# Nanobody variants against the BRCT domain of Kocuria rhizophila DNA ligase

This site on the BRCT domain of Kocuria rhizophila DNA ligase mixes hydrophobic side chains with acidic groups and exposed loop backbone. A binder has to cover the nonpolar surface while finding partners for the polar groups it takes away from water. All structures and binding outcomes described here come from a prediction model and have not been measured.

Target sequence: STPRTLEGVTVVVTGSLEGYSRDSAKEAILKRGGKASGSVSKKTHFLVAGDNAGTKLDKAESLGVPVLDEAGFEQLLAQGPEAFGDRADA

Starting nanobody: QVQLQESGGGLVQPGGSLRLSCAASGYPLKYFSMSWVRQAPEKGLEWVSTISSIKLTTYYKDSVKGRFTVSRDNAKNTLYLQMNSLKPEDAAQYYCARHNGKEGIKDVEGFDLRGQGTQVTVSS

Modelled complex:
């Protein structure tokens, strides 16, 4: 079974990714215990920004939400927030 | 281990310049908006400047606009603050920090201070 690396973690995916459709990115997050949200807020832990990310990128940057490219998304899925120096339940 | 190491502080005369550096290890800075904050003796933390991760948009506290320039070199995993036209009120311990995403980028409660800071002293 898939490790739940994203328990308690809220992720927004925006723009176009190479290796994921919108649905498959959402599924990857949910399968690991995460929450996939459609909008960026103070509750968002990570934004994953593909090509043409739009206004959600602006919001994430204004709030200080980390912005990952697809390689960063892969690290997040595999290792959880600890890949980026965060504690899993922080 | 995540580490941030600030350097480049020192003693300067009013009107002088310093360039601060912040070297990160243990995570890539490229994913994070990074900020400079400062603390004078017996004062709370004060936000100074932020540079965003992707668009490289820069933000500055009003009192430092035009005098300070924040920049980053993601390949070297390093953040910089060029400080020109220094004033006595700029004297403080300076820290770099990333924001945890739970507060706005100007809200010091959201900063994760990991380094020792670097002291900037402006003598008259």
């Amino acid at each position: 079974s898939t490790p739940r690396t994203l328990e308690g973690v809220t992720v927004v995916v925006t723009g176009s990714l190479e290796g994921y459709s919108r649905d498959s990115a959402k599924e990857a997050i949910l399968k690991r215990g995460g929450k996939a949200s459609g909008s960026v807020s103070k509750k968002t832990h990570f934004l994953v920004a593909g090509d043409n990310a739009g206004t959600k990128l602006d919001k994430a940057e204004s709030l200080g939400v980390p912005v990952l490219d697809e390689a960063g998304f892969e690290q997040l899925l595999a290792q959880g927030p600890e890949a980026f120096g965060d504690r899993a339940d922080a | 281990q995540v580490q941030l190491q600030e350097s480049g502080g020192g003693l300067v005369q009013p009107g002088g310049s310093l360039r601060l550096s912040c070297a990160a290890s243990g995570y890539p800075l490229k994913y994070f908006s990074m900020s400079w904050v400062r603390q004078a003796p017996e004062k709370g933390l004060e936000w100074v400047s932020t540079i965003s991760s992707i668009k490289l948009t820069t933000y500055y506290k009003d009192s430092v606009k035009g005098r300070f320039t924040v920049s980053r070199d993601n390949a070297k995993n390093t953040l910089y603050l060029q400080m020109n036209s220094l004033k006595p009120e700029d004297a403080a311990q300076y820290y770099c920090a990333r924001h945890n995403g739970k507060e706005g980028i100007k809200d010091v409660e959201g900063f994760d201070l990991r380094g020792q800071g670097t002291q900037v002293t402006v003598s008259s």

Residues are numbered sequentially along each chain, without an antibody numbering scheme. In the starting model, the binder's CDR1 lies against target Pro66 to Asp69 and Phe84, and CDR2 meets the helix bearing Leu57, Asp58 and Glu61. CDR3 reaches target Ser62 to Gly64, along with Lys42, Phe84 and Asp86. Each variant is made from and compared with the reference, meaning the best design so far.

## 1. F32L

With F32L in CDR1, the modelled interface deteriorates sharply. Binder Phe32 rests against target Pro66 and Phe84, whereas the leucine variant cannot be placed reliably. Leucine is hydrophobic too, so the size or flat face of the ring probably matters. The starting design remains the reference.

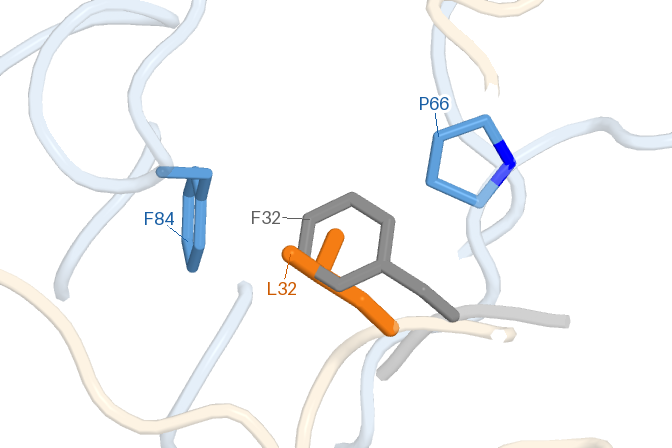
F32L beside target Pro66 and Phe84, with the old side chain in gray, the new one in orange and target residues in blue. In every panel, a dashed line is a polar contact in that particular model; only those that persist from model to model count as bonds in the text.

## 2. K55G

The modelled interface deteriorates greatly with K55G in CDR2, and lysine stays. Binder Lys55 touches target Leu57, forms a salt bridge with Asp58 and hydrogen bonds through its backbone to Glu61. Glycine offers neither a hydrocarbon stem nor a positive charge, which may be why no dependable binding geometry emerges.

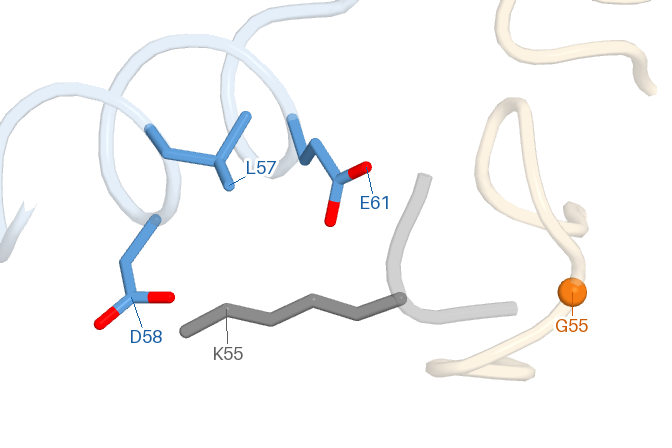
K55G laid onto the earlier design's pose, with target Leu57, Asp58 and Glu61.

## 3. I54V

I54V in CDR2 improves the modelled interface and becomes the reference. Like isoleucine, binder Val54 sits against target Leu57 and Val67 and makes a backbone hydrogen bond to Glu61. Elsewhere, binder Ile105 loses its packing and backbone hydrogen bond with target Ser62. The contacts do not explain the gain, though a branched side chain one carbon smaller may fit more easily.

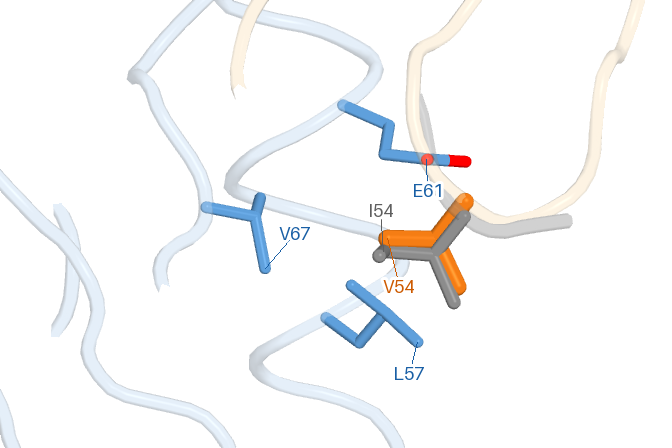
I54V with target Leu57, Glu61 and Val67.

## 4. D112G

After D112G in CDR3, the modelled interface improves, and the reference now carries I54V/D112G. Neither residue at this position holds a steady contact with the target, but binder Gly101 gains a hydrogen bond to target Gly64, backbone to backbone. The effect may be indirect, with glycine letting CDR3 settle differently in this particular design.

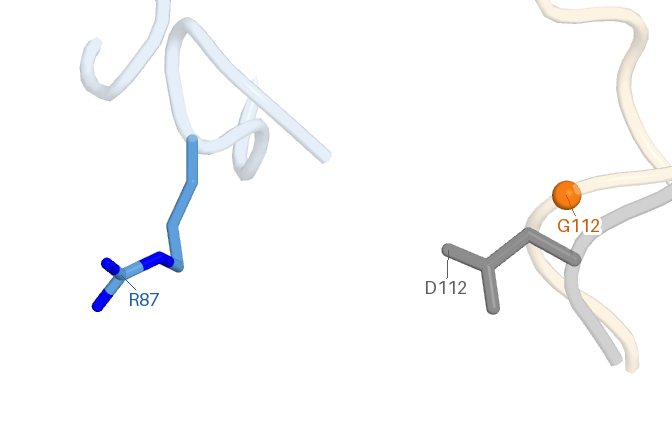
D112G with target Arg87.

## 5. V54A

V54A makes the modelled interface deteriorate severely and is not kept. Binder Val54 spans target Leu57 and Val67, while the alanine variant has no reliable placement. A lone methyl group is probably too short to fill the space between these hydrophobic residues.

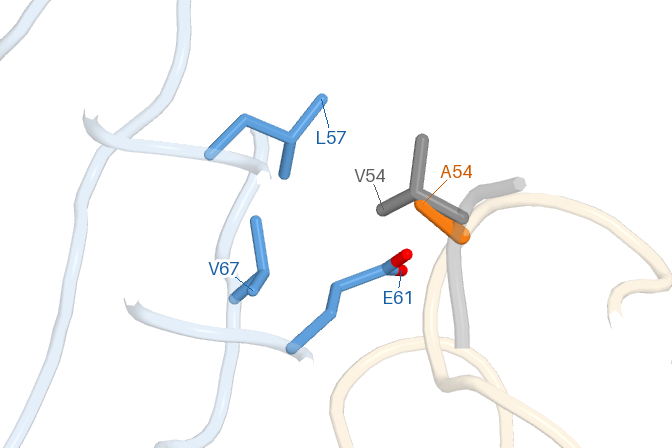
V54A superimposed on the earlier design's pose, beside target Leu57, Glu61 and Val67.

## 6. F32L

When F32L is made in the I54V/D112G reference, the modelled interface again deteriorates sharply. Binder Phe32 still lies against target Pro66 and Phe84 in the reference, and with leucine the arrangement of the complex becomes uncertain. The mutations in CDR2 and CDR3 do not appear to compensate for the missing ring, so Phe32 stays.

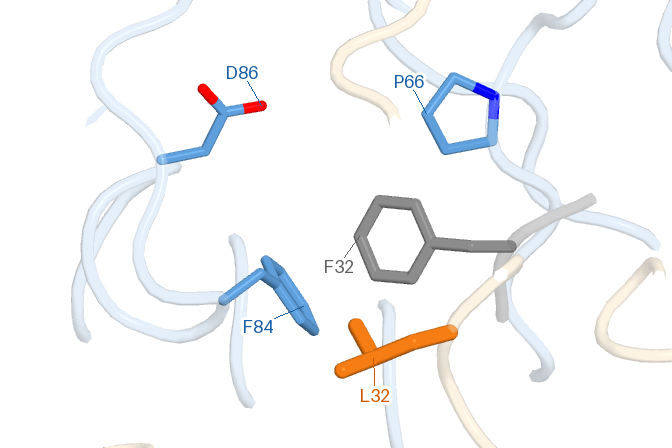
F32L with target Pro66, Phe84 and Asp86.

## 7. K55F

K55F brings a large deterioration of the modelled interface and is dropped. Here binder Lys55 lies along target Leu57 and Glu61 and pairs with Asp58, while the phenylalanine variant yields no trustworthy pose. An aromatic ring offers nonpolar surface but cannot form a salt bridge. Together with K55G, this suggests that the position needs a positive charge on a flexible stem.

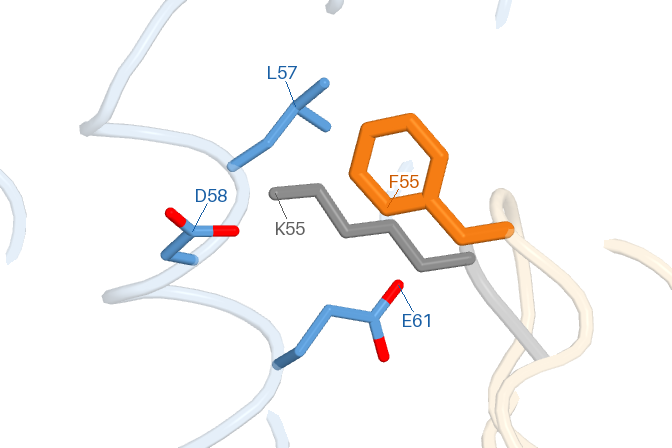
F55 of the K55F variant and the original lysine, with target Leu57, Asp58 and Glu61.

## 8. Y31V

The modelled interface deteriorates with Y31V in CDR1, so tyrosine is retained. Binder Tyr31 contacts target Val67, Leu68, Asp69, Gly72 and Phe84, with hydrogen bonds to Asp69 and the Gly72 backbone. Valine preserves the backbone pairing with Val67 and touches Pro66, Leu68 and Phe84, but makes neither side-chain hydrogen bond.

Binder Pro28 gains contact with target Phe84. However, the salt bridges from binder Lys30 to target Asp69 and from binder Arg98 to target Asp86 disappear, as does the backbone hydrogen bond from binder Ser53 to target Glu61. Tyrosine's reach and hydroxyl seem to support a wider polar network.

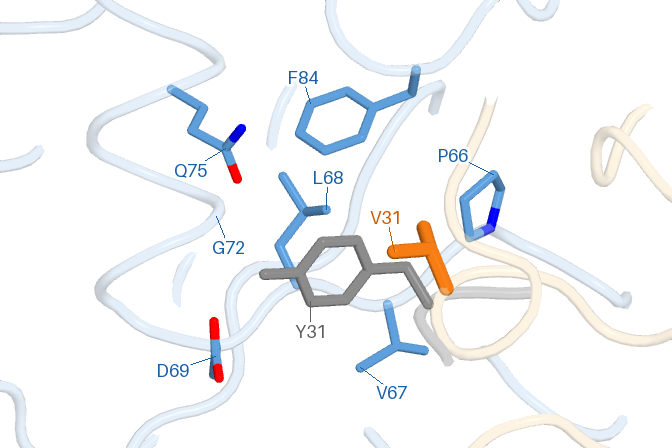
Y31V among target Pro66, Val67, Leu68, Asp69, Gly72, Gln75 and Phe84.

## 9. S52R

With S52R in CDR2, the modelled interface deteriorates greatly, and the reference is unchanged. Binder Ser52 touches and hydrogen bonds to target Glu61. Arginine forms a salt bridge with the same glutamate, but binder Ser53 loses its backbone bond to it, and binder Lys55 loses its packing against target Leu57 and Glu61. The long side chain probably crowds the loop, costing more than the charge pair returns.

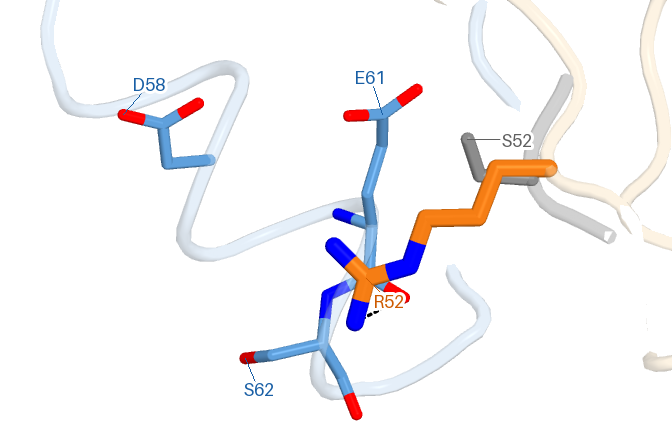
S52R with target Asp58, Glu61 and Ser62.

## 10. N100I

N100I in CDR3 causes the modelled interface to deteriorate severely and is not carried forward. Binder Asn100 only grazes target Gly64 and Pro66, and isoleucine is similarly marginal against Leu63 and Gly64. Yet the nanobody shifts on the target. Its Pro28 gains contact with target Phe84, its Lys30 loses the salt bridge to Asp69, and its Tyr31 loses both packing against Asp69 and the hydrogen bond to the Gly72 backbone. Asn100 may help shape the loops so that CDR1 seats properly.

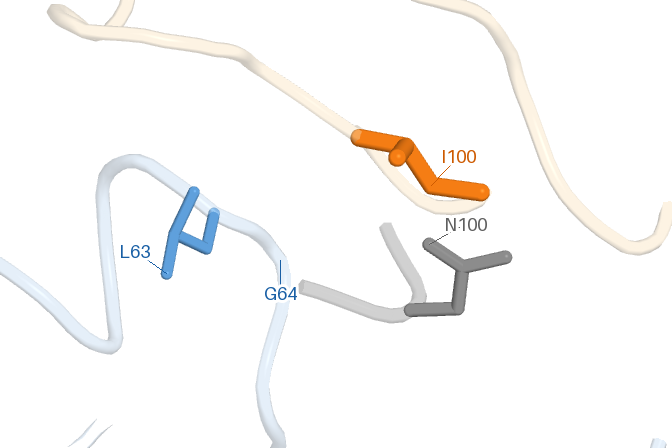
N100I with target Leu63 and Gly64, the old binder laid onto the new pose.

## 11. H99S

The modelled interface deteriorates under H99S in CDR3, and histidine stays. Binder His99 rests on target Gly64, which serine hardly reaches. The backbone bond from binder Gly101 to Gly64 is also lost, along with the contact between binder Lys55 and target Leu57. Glycine leaves the target's backbone exposed, and a flat ring plausibly covers it better than a short side chain.

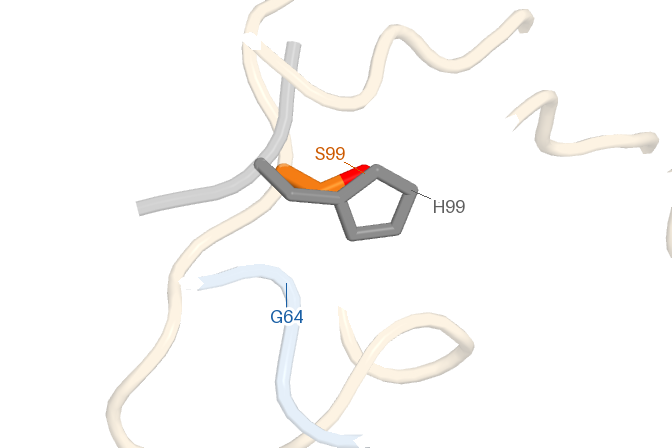
H99S beside target Gly64.

## 12. G101F

G101F in CDR3 leads to a deterioration of the modelled interface and is set aside. Binder Gly101 pairs its backbone with target Gly64. Phenylalanine gives up that bond and lies against target His45 and Asp86, while binder Lys55 loses contact with target Leu57. Glycine probably permits a close backbone approach that is worth more than the new packing.

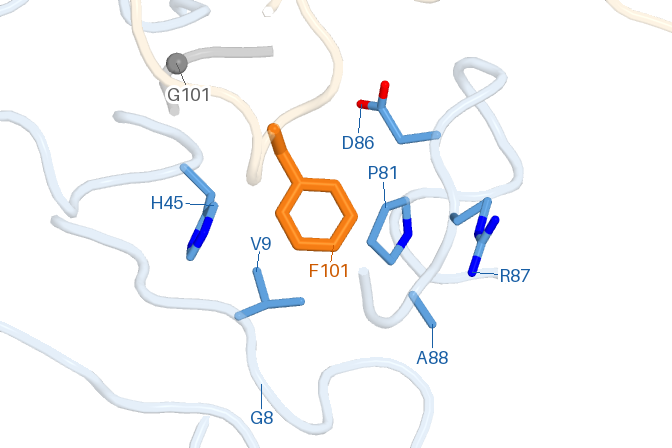
G101F with target residues including His45, Pro81 and Asp86, the old binder laid onto the new pose.

## 13. S52G

With S52G, the modelled interface deteriorates, so the reference keeps serine. Binder Gly52 scarcely touches target Glu61 and lacks the hydroxyl that hydrogen bonds to its carboxylate. Read alongside S52R, this points to a preference for a small hydrogen bond donor.

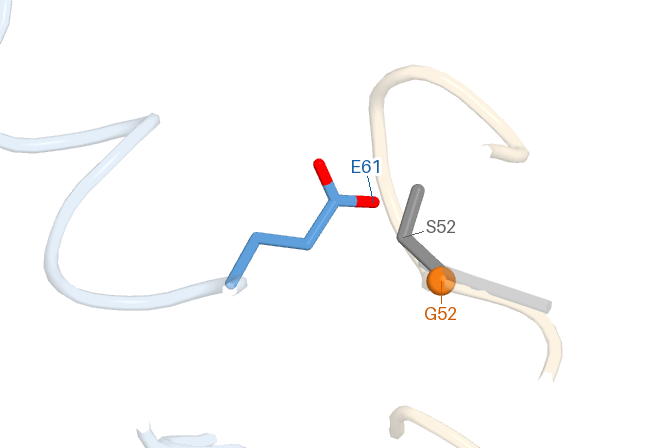
S52G beside target Glu61.

## 14. V54R

V54R makes the modelled interface deteriorate sharply, and valine remains. Binder Arg54 still touches target Val67 but loses the contact with Leu57 and the backbone hydrogen bond to Glu61. A long, charged side chain appears poorly suited to this compact hydrophobic spot, despite the acidic residues nearby.

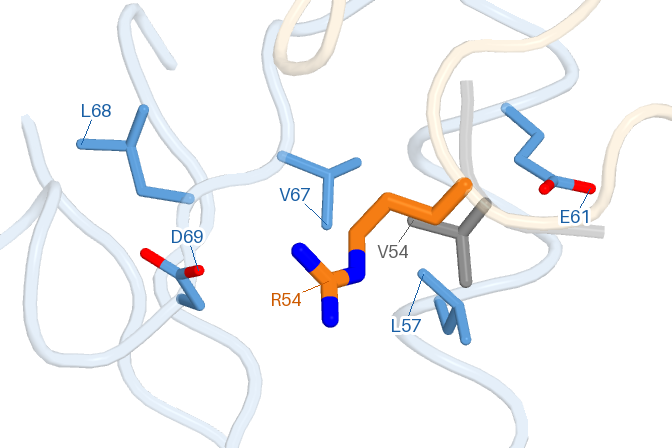
V54R with target Leu57, Glu61, Val67, Leu68 and Asp69.

## 15. L29F

The modelled interface improves with L29F in CDR1, making L29F/I54V/D112G the reference. Neither leucine nor phenylalanine here has a persistent target contact. Next door, binder Pro28 gains packing against target Phe84, and binder Lys102 gains a hydrogen bond to the backbone of target Asp89. The larger ring may brace CDR1 from within the nanobody, although the interface contacts cannot establish this.

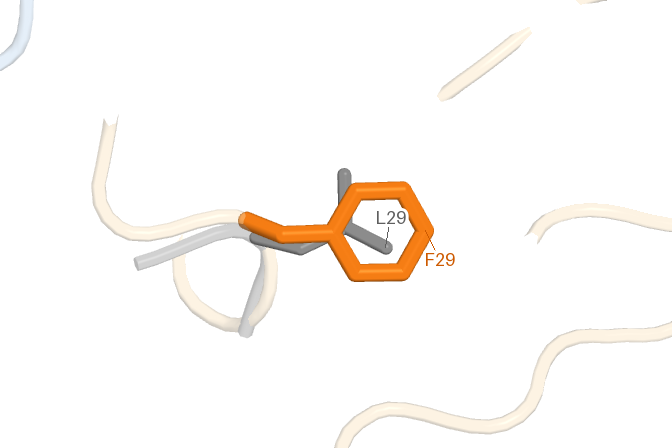
L29F, with no target residue close enough to be drawn.

## 16. V54A

In the L29F/I54V/D112G reference, V54A again makes the modelled interface deteriorate severely and is discarded. Binder Val54 contacts target Leu57 and Val67 and bonds through its backbone to Glu61, whereas alanine leaves the complex without a dependable pose. The apparent need for hydrophobic bulk here persists with Phe29 present.

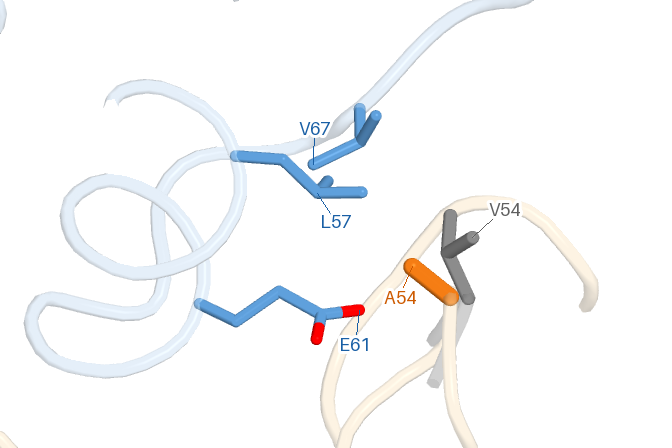
V54A laid onto the earlier design's pose, with target Leu57, Glu61 and Val67.

## 17. G112D

G112D leaves the modelled interface essentially unchanged, and the reference keeps glycine. Binder Gly112 has no steady target contact. The restored aspartate sits near the like charge of target Asp86, and binder Lys102 loses its hydrogen bond to the backbone of target Asp89. Neither change carries a clear cost, so the earlier benefit of D112G may depend on the rest of the sequence.

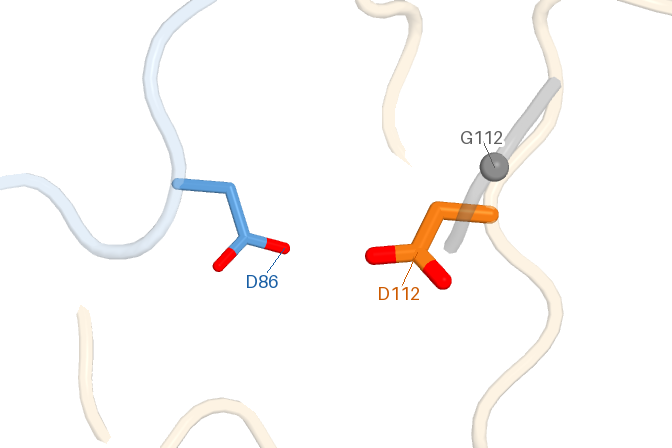
G112D beside target Asp86.

## The final design

The best design overall is L29F/I54V/D112G, whose modelled interface is greatly improved over the start and is predicted with confidence. Of its mutated residues, only Val54 steadily touches the target.

Final nanobody: QVQLQESGGGLVQPGGSLRLSCAASGYPFKYFSMSWVRQAPEKGLEWVSTISSVKLTTYYKDSVKGRFTVSRDNAKNTLYLQMNSLKPEDAAQYYCARHNGKEGIKDVEGFGLRGQGTQVTVSS

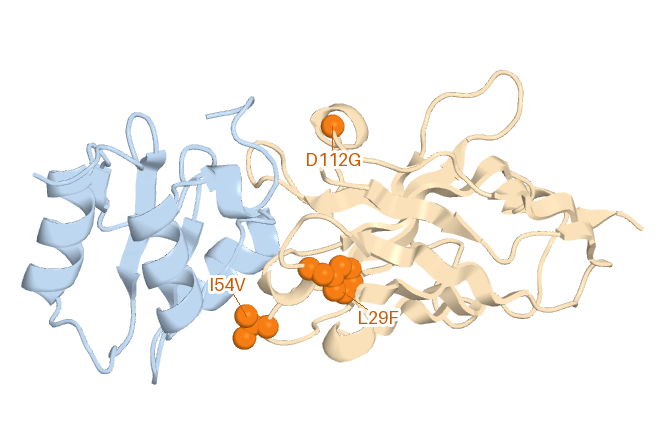
The whole final complex, with the target in pale blue, the binder in pale orange and the side chains that differ from the start as orange spheres.

## What this target wants from a binder

In CDR1, the predictions favor aromatic residues. Binder Tyr31 combines packing with hydrogen bonds to target Asp69 and Gly72, and binder Phe32 covers target Pro66 and Phe84. Smaller aliphatic replacements fare worse at both positions. Phenylalanine is also preferred to leucine at binder position 29, probably as internal support.

In CDR2, they favor a close fit around target Glu61. The binder needs a small hydrogen bond donor at position 52, a compact branched hydrophobe at 54 against target Leu57 and Val67, and lysine at 55 to pair with target Asp58. In CDR3, binder His99 and Gly101 suit the exposed backbone at target Gly64, and Asn100 is worth keeping despite its slight contact. Glycine at binder position 112 helps in one background and makes little difference in another.

The predictions argue against stripping binder positions 52, 54, 55 or 99 down to very small side chains, and against bulky hydrophobes at 55, 100 or 101. They also disfavor arginine at 52 or 54: even on this acidic surface, added positive charge does not make up for the packing and backbone hydrogen bonds that are lost.